Substitutions in an antibody Fv against a MIP18 family-like protein

The target is a MIP18 family-like domain-containing protein from Rhodospirillales.

Target sequence: MITEDEIREALRQVIDPDVGVNIVDLGLVESIRVAPEGIYVDLIMTTPACPQSAYLADQSERVAREAAKDELPVSVEVLDSPFWEPSRMSASAKAIMGWPG

Starting Fv, numbered sequentially along each chain: VH: QVQLVQSGAEVKKPGASVKVSCKASGYTSINFRTNWMRQAPGQGLEWMGWIRIDNGATTYADKFQGRVTFTLDTSISTAYMELSRLRSDDTAVYYCARTVVKLILLPSAKWGQGTLVTVSS VL: DVVMTQSPLSLPVTLGQPASISCRSSQSVVYINGFSLLHWYLQKPGQSPQLLIYLVSKRFWGVPDRFSGSGSGTDFTLKISRVEAEDVGVYYCMQNLQGLYTFGQGTKLEIK

Structure prediction before any mutation:
């Protein structure tokens, strides 16, 4: 059975088209749960009412489904909370944005 | 490390135009806005506007609308600010600085070194 | 239009003593997520502005802990617990809530 870490690595293929960084490094993945009945991914957006939310959710579902070899249904939900903040970004994402540390 | 290097000082006569460049070092997929500010001698900082480096979209501060134009040459990672119909009160140091598109919680951390533009007859 | 008002505009300080700079905005700078989009820059003589404090109270990388920021809504304060010679320069508050930068007038800190 596919692991949460494998789903997270696959989600690095999903790029936020406005920022230009993958959603894992940008800190948009709030949770991943792999259960016998399916895969559940919760996303948050960098801004409330993000017009790209449907696109990012659709790409995340596709990528997760492919990673699981279509063996499990995938549900992606965009949450209204918590609010995104800079501390959610990976160190590498911060560095290329000029925000060391 | 990201660096912003601006073009050298310029001396212009009233009525002329000046074009200041701001070159970014390094390759990146990040969609930045290049902000432009100026600072007259002994005065504070004044924001002039920004240009998005991914699509060229611009916003100009009202004070400069109609006199300032921002452009890009993405092949050399360079943004330009052109100010026309120069007046003596346009004498200032002009700065570029970057923000990441959409990430409003991140103010500009990297500023160019500044370009002195002197307008005198 | 948002107006950022700093006081004092000139701040002579004895070396080793504390300093305090006030910034007031004409409108709230609170973003929908509860953060106030209020930042502080230092421009040392002959240099470009450098970021000191972002989001009211967060120190940027490399900024000494003698610098601290506080405030909410429309009233904000930058404090230096013990002024050092390298702290000389002009301090600016800045807000960007509308996606546009608005700077205060600046506060010139000098050693007296």
């Amino acid at each position: 059975m596919i692991t949460e870490d494998e789903i997270r690595e696959a989600l690095r293929q999903v790029i936020d088209p406005d920022v230009g960084v993958n959603i894992v490094d940008l800190g948009l993945v709030e949770s991943i749960r792999v259960a016998p009945e399916g895969i559940y991914v919760d996303l948050i957006m960098t801004t409330p009412a993000c017009p790209q939310s449907a696109y990012l959710a659709d790409q995340s579902e596709r990528v997760a489904r492919e990673a699981a070899k279509d063996e499990l249904p995938v549900s992606v939900e965009v949450l209204d909370s918590p609010f995104w903040e800079p501390s959610r970004m990976s160190a590498s994402a911060k560095a290329i944005m000029g925000w060391p540390g | 490390q990201v660096q912003l290097v601006q073009s050298g000082a310029e001396v212009k006569k009233p009525g002329a135009s000046v074009k200041v460049s701001c070159k970014a070092s390094g390759y990146t997929s990040i969609n930045f806005r290049t902000n432009w500010m100026r600072q007259a001698p002994g005065q504070g900082l004044e924001w002039m506007g920004w240009i998005r480096i991914d699509n060229g979209a611009t916003t100009y501060a009202d004070k400069f609308q109609g006199r300032v134009t921002f452009t890009l040459d993405t092949s050399i990672s360079t943004a330009y600010m052109e100010l026309s119909r120069l007046r003596s009160d346009d004498t200032a140091v002009y700065y570029c600085a970057r923000t990441v598109v959409k990430l409003i919680l991140l103010p500009s951390a990297k500023w160019g070194q500044g370009t002195l533009v002197t307008v005198s007859s | 239009d948002v107006v950022m008002t700093q006081s004092p505009l000139s701040l002579p300080v004895t070396l080793g003593q504390p300093a305090s700079i006030s910034c007031r905005s004409s409108q709230s700078v609170v973003y929908i997520n509860g953060f106030s989009l209020l930042h502080w820059y230092l421009q040392k003589p002959g240099q470009s502005p450098q970021l000191l404090i972002y989001l009211v109270s967060k120190r940027f990388w490399g900024v000494p802990d003698r610098f601290s920021g506080s405030g909410s809504g429309t009233d904000f304060t930058l404090k230096i617990s013990r002024v050092e010679a390298e702290d000389v320069g002009v301090y600016y508050c800045m807000q960007n809530l509308q996606g546009l930068y608005t700077f205060g007038q600046g506060t010139k800190l000098e050693i007296k």

All structures and effects on binding described here are computed, not measured.

1. After heavy-chain I30T + light-chain I32S, predicted binding deteriorates sharply. In the starting design, our first baseline, heavy-chain I30 lies against target I96 and M97, and light-chain I32 against target P48. The candidate cannot be placed reliably, perhaps because small polar side chains cover these hydrophobic spots poorly. Neither substitution is kept.

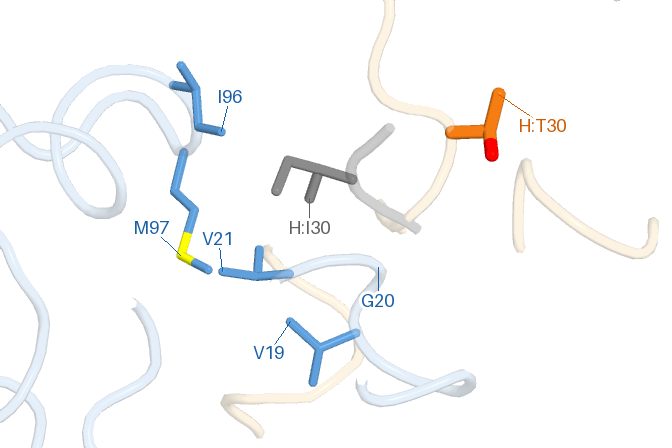
Heavy-chain I30T, overlaid on the earlier pose, with the old side chain gray, the new one orange and target V19, I96 and M97 blue. Only one of the repeated predictions is pictured each time, with dashes for its possible hydrogen bonds; some don't hold up in repeat predictions, and the text doesn't count them.

2. Heavy-chain F32P is expected to leave the Fv binding much less tightly, and is dropped. F32 rests on target M97, whereas the proline candidate has no dependable pose. Proline removes the aromatic ring and restricts the backbone, so it may both uncover the methionine and distort CDR-H1.

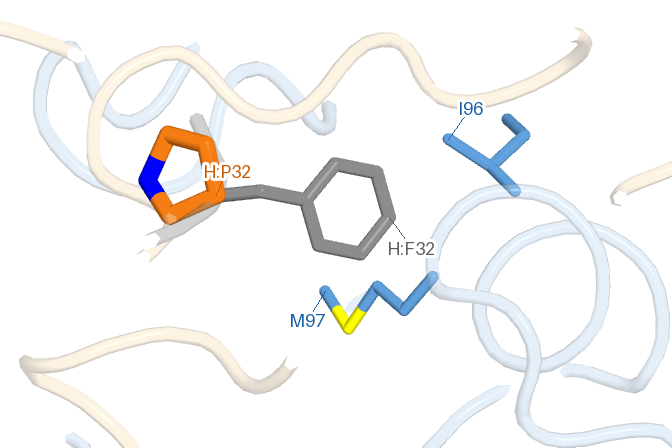
Heavy-chain F32P beside target I96 and M97.

3. In the model, heavy-chain N31H + light-chain I32S appears to compromise binding. Heavy-chain N31 hydrogen-bonds to the backbone of target P17, D18 and V19, while histidine keeps only the D18 bond. Light-chain S32 merely grazes target P48. Either loss could matter, and the baseline stands.

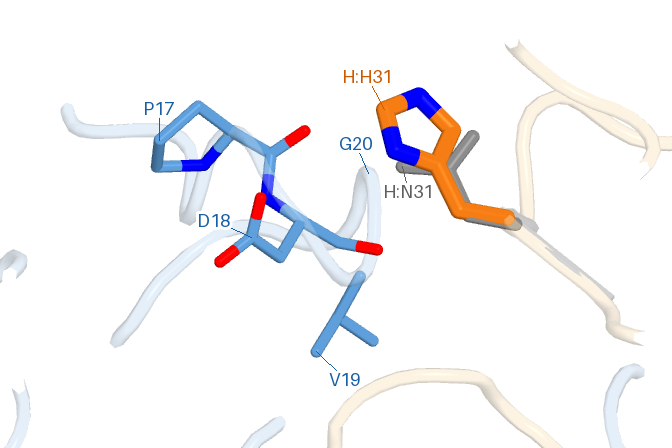
Heavy-chain N31H along target P17 to G20.

4. With heavy-chain P107Y + light-chain W61A, modelled binding falls steeply. The original residues meet target W99 and P100, respectively, and the rejected candidate finds no convincing placement. Replacing proline may reshape CDR-H3, while alanine offers little of tryptophan's broad surface.

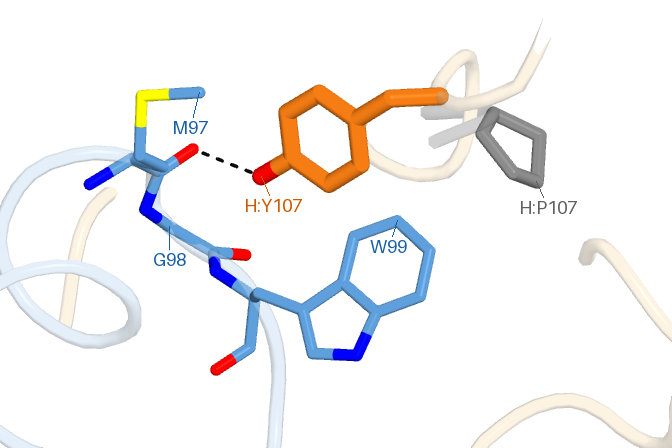
Heavy-chain P107Y near target M97, G98 and W99.

5. Heavy-chain S29Q+N31K is predicted to leave the Fv binding about as tightly. Both positions give up their hydrogen bonds to the target backbone, but K31 forms a salt bridge with target D18, and heavy-chain A109 picks up target W99. These gains may offset the losses. The baseline is unchanged.

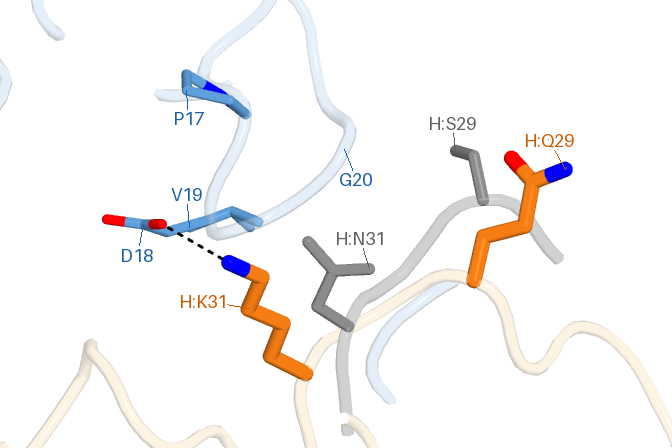
Heavy-chain S29Q+N31K beside target P17 to G20.

6. Heavy-chain N31H+L106M appears to boost computed binding. M106 preserves leucine's contacts with target P86, M89 and W99 and adds M97, plausibly because an unbranched, flexible side chain reaches further into this hydrophobic patch. The heavy-chain P107 backbone gains a hydrogen bond to target W99. Heavy-chain H31 still bonds to target D18 and V19, though not P17. This candidate cannot separate the two substitutions, and both enter the baseline.

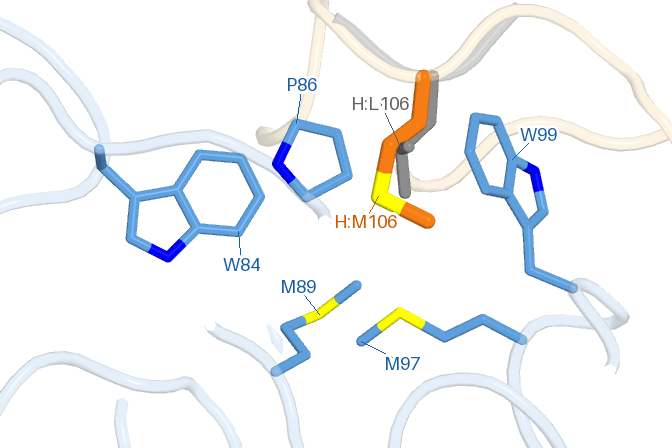
Heavy-chain L106M among target W84, P86, M89, M97 and W99.

7. Following heavy-chain R33Y+M106L + light-chain I32S, predicted binding declines. Heavy-chain position 33 makes no lasting target contact with either side chain. L106 loses target M89 and M97, and light-chain S32 hardly reaches target P48. Thinner hydrophobic coverage is a reasonable explanation, and the candidate is set aside.

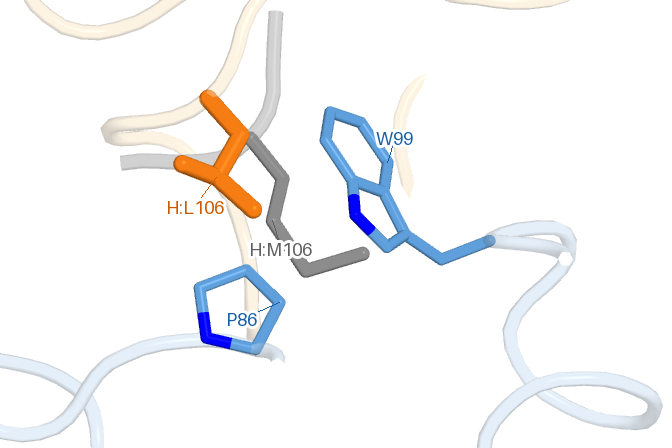
Heavy-chain M106L near target P86 and W99, with the old binder overlaid on the new pose.

8. Heavy-chain M106L + light-chain S57G is expected to loosen binding, so the baseline holds. Leucine again loses target M97, and the bond from heavy-chain P107 to target W99 disappears. Light-chain position 57 has no stable contact before or after, which casts suspicion on the leucine, although glycine could also make CDR-L2 more mobile.

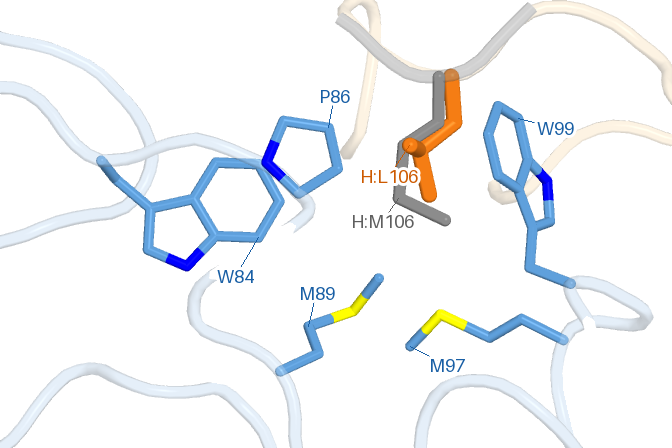
Heavy-chain M106L facing target P86, M89, M97 and W99.

9. By prediction, heavy-chain L103Y+L105M + light-chain N33S compromises binding severely. Y103 retains target V19, T46, W84 and M97 and adds L26, but may crowd this largely nonpolar site or bury its hydroxyl there. M105 trades target W84 and P86 for charged E85, a less natural partner. Light-chain S33 still touches target F83. None is carried forward.

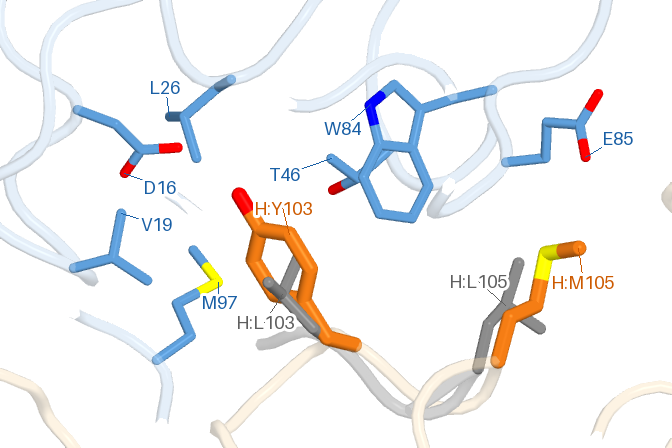
Heavy-chain L103Y+L105M with target V19, L26, T46, W84, E85 and M97.

10. After heavy-chain F32Y + light-chain N33Y, modelled binding deteriorates. Heavy-chain Y32 exchanges packing against target M97 for a hydrogen bond to the I96 backbone, while light-chain Y33 keeps target F83 and adds P48. The new contacts may not repay the lost packing, and the baseline remains.

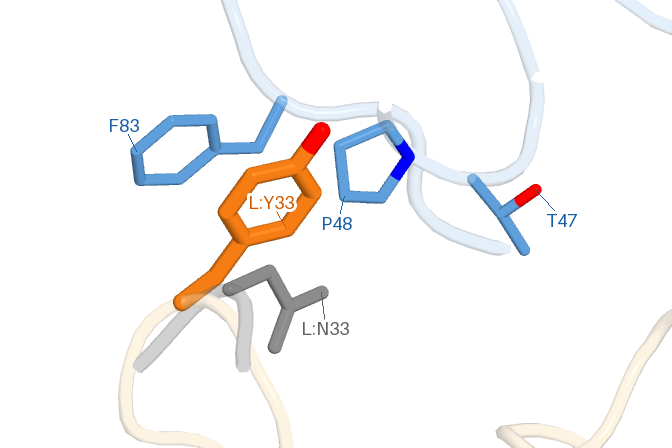
Light-chain N33Y near target T47, P48 and F83.

11. Heavy-chain I30V + light-chain Y54H+F60M is predicted to leave the Fv binding more tightly. V30 keeps target I96, and M60 keeps target W99 and P100. H54, a framework residue, now touches target P86 as well as W99. Meanwhile, heavy-chain K102 loses its salt bridge to target D16, and heavy-chain P107 its backbone bond to W99. Smaller side chains may settle more comfortably, but the contacts do not clearly explain the gain. All three join the baseline.

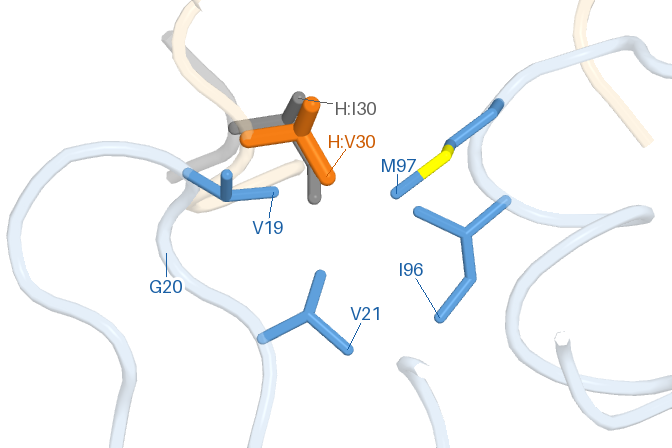
Heavy-chain I30V beside target V19, I96 and M97.

12. With heavy-chain M106L alone, computed binding worsens. Leucine holds target W84, P86, M89 and W99 but misses M97, while light-chain H54 and W61 lose target P86 and P100, respectively. This isolates the preference for methionine, which may both fill the patch and help seat its neighbours. M106 stays.

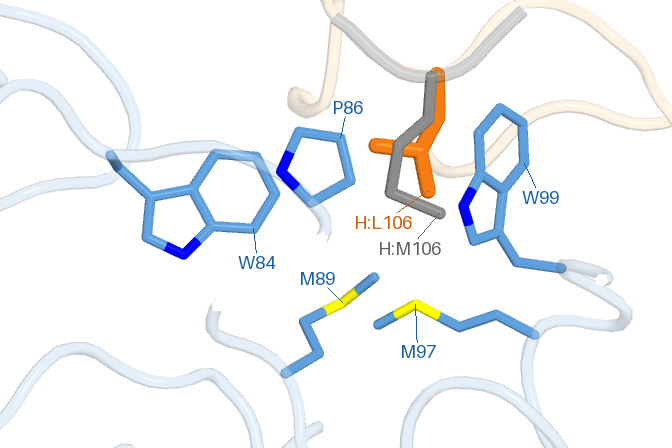
Heavy-chain M106L among target W84, P86, M89, M97 and W99.

13. In the model, heavy-chain T28V + light-chain Y31A appears to weaken binding. T28 only brushes target I96, Y31 only skims target T47 and P48, and neither replacement holds a contact. Such faint contacts explain little, though the tyrosine might support CDR-L1. Both substitutions are discarded.

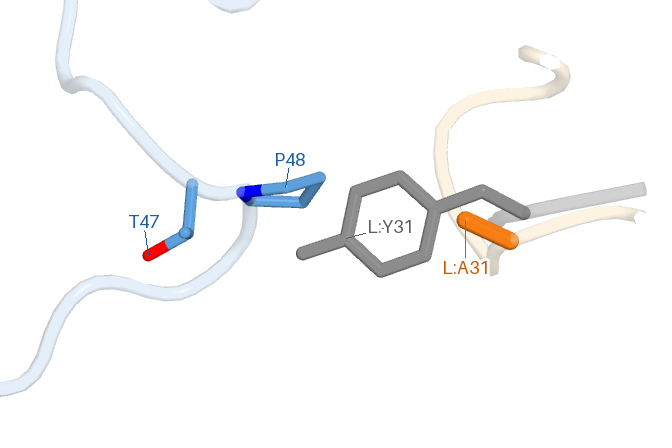
Light-chain Y31A near target T47 and P48.

14. Heavy-chain F32Y + light-chain M60F is expected to leave the Fv binding less tightly, and is not adopted. Y32 bonds to the target I96 backbone, this time without surrendering M97. Light-chain F60 keeps target W99 but loses P100, and light-chain H54 loses target P86. The rigid ring may fit this baseline less well than methionine, but the tyrosine could share the blame.

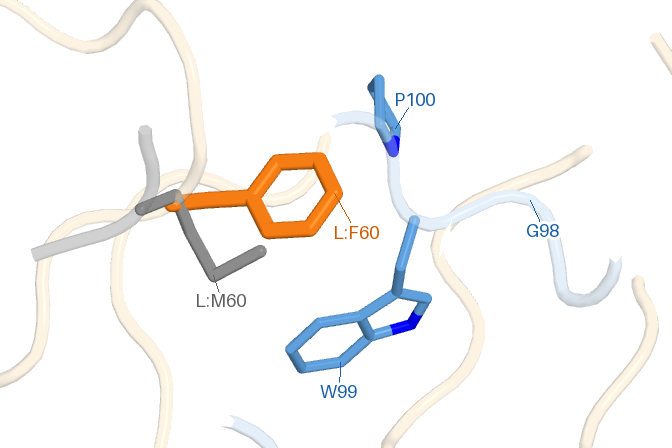
Light-chain M60F beside target G98, W99 and P100.

15. Heavy-chain M106W appears to damage predicted binding badly. Methionine nestles among target W84, P86, M89, M97 and W99, whereas tryptophan yields no trustworthy pose. Its rigid double ring is probably too bulky, which, together with the leucine result, suggests that shape matters as well as hydrophobicity. The baseline keeps M106.

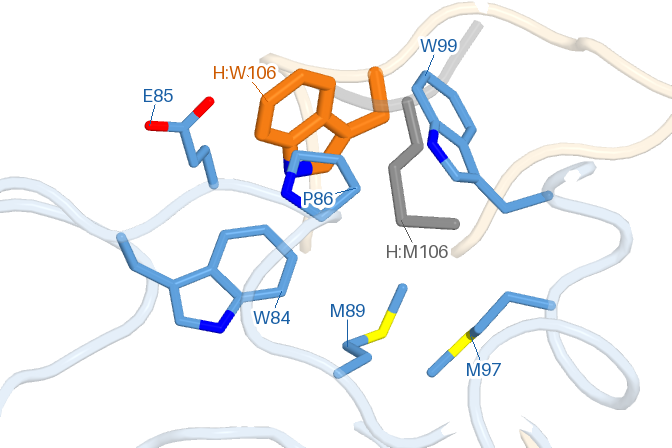
Heavy-chain M106W with target W84, P86, M89, M97 and W99.

16. After light-chain F35W, predicted binding improves. Phenylalanine makes only glancing contact with target F83 and W84, while tryptophan lies against F83 and E85. The larger ring probably spans a gap that the smaller one leaves open. As the only substitution, it earns the credit and enters the baseline.

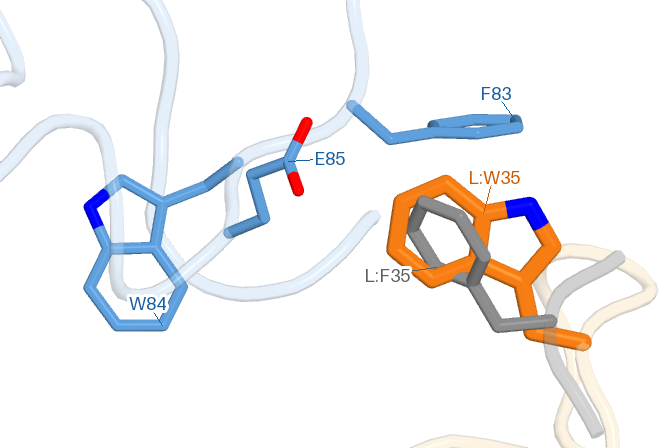
Light-chain F35W beside target F83, W84 and E85.

17. Heavy-chain V100H+M106L + light-chain W35Y is expected to loosen binding. H100 keeps target M97 and adds packing and a hydrogen bond to the backbone at target V19, but heavy-chain H31 stops packing against target D18. L106 retains all of methionine's partners here, so lost reach cannot be blamed. Light-chain Y35 keeps target F83 but loses E85. That smaller ring or a polar histidine beside M97 may contribute, and the baseline stands.

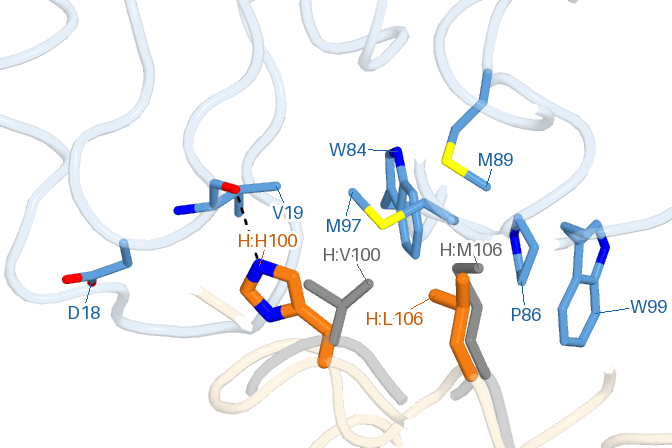
Heavy-chain V100H+M106L with target D18, V19, W84, M97 and W99.

The best design is candidate 16, which carries heavy-chain I30V+N31H+L106M and light-chain F35W+Y54H+F60M. It is predicted to bind far better than the start, with a confidently modelled interface.

Final sequence: VH: QVQLVQSGAEVKKPGASVKVSCKASGYTSVHFRTNWMRQAPGQGLEWMGWIRIDNGATTYADKFQGRVTFTLDTSISTAYMELSRLRSDDTAVYYCARTVVKLILMPSAKWGQGTLVTVSS VL: DVVMTQSPLSLPVTLGQPASISCRSSQSVVYINGWSLLHWYLQKPGQSPQLLIHLVSKRMWGVPDRFSGSGSGTDFTLKISRVEAEDVGVYYCMQNLQGLYTFGQGTKLEIK

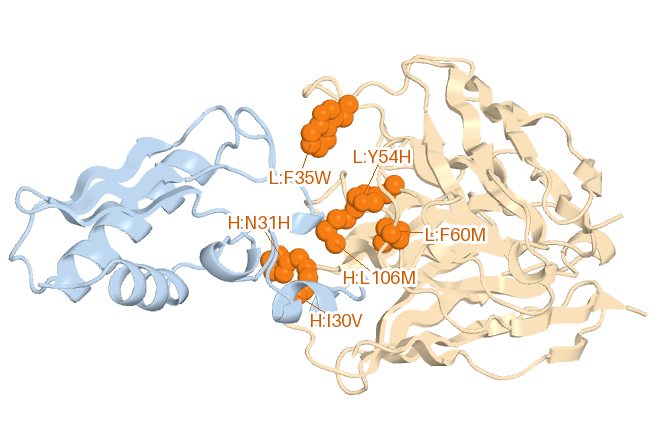
The final complex, with the target pale blue, the binder pale orange and side chains that differ from the start as orange spheres.

The predictions favor a hydrophobic CDR-H3 at the centre of the interface. Heavy-chain position 106 does best with flexible methionine, ahead of leucine and far ahead of tryptophan, among target W84, P86, M89, M97 and W99. Around it, heavy-chain V30, F32, V100 and L103 cover target M97, while heavy-chain L105 and P107 meet target W84 and W99. The target's D18 and V19 loop suits a polar partner at heavy-chain position 31, where the final histidine bonds to the backbone.

On the light chain, the predictions favor a large aromatic at position 35 against target F83 and E85, and hydrophobic I32 against target P48. Light-chain H54, M60 and W61 line the target's W99 and P100 stretch, although H54 and M60 show their gain only as a group with heavy-chain V30.

The clearest things to avoid are proline at heavy-chain position 32 and tryptophan at 106. Combined substitutions also argue against trimming hydrophobic contacts to serine, threonine or alanine, and against tyrosine at heavy-chain positions 32, 103 or 107. An added hydrogen bond or salt bridge does not reliably raise predicted affinity here, and well-fitted nonpolar packing appears to be the better guide.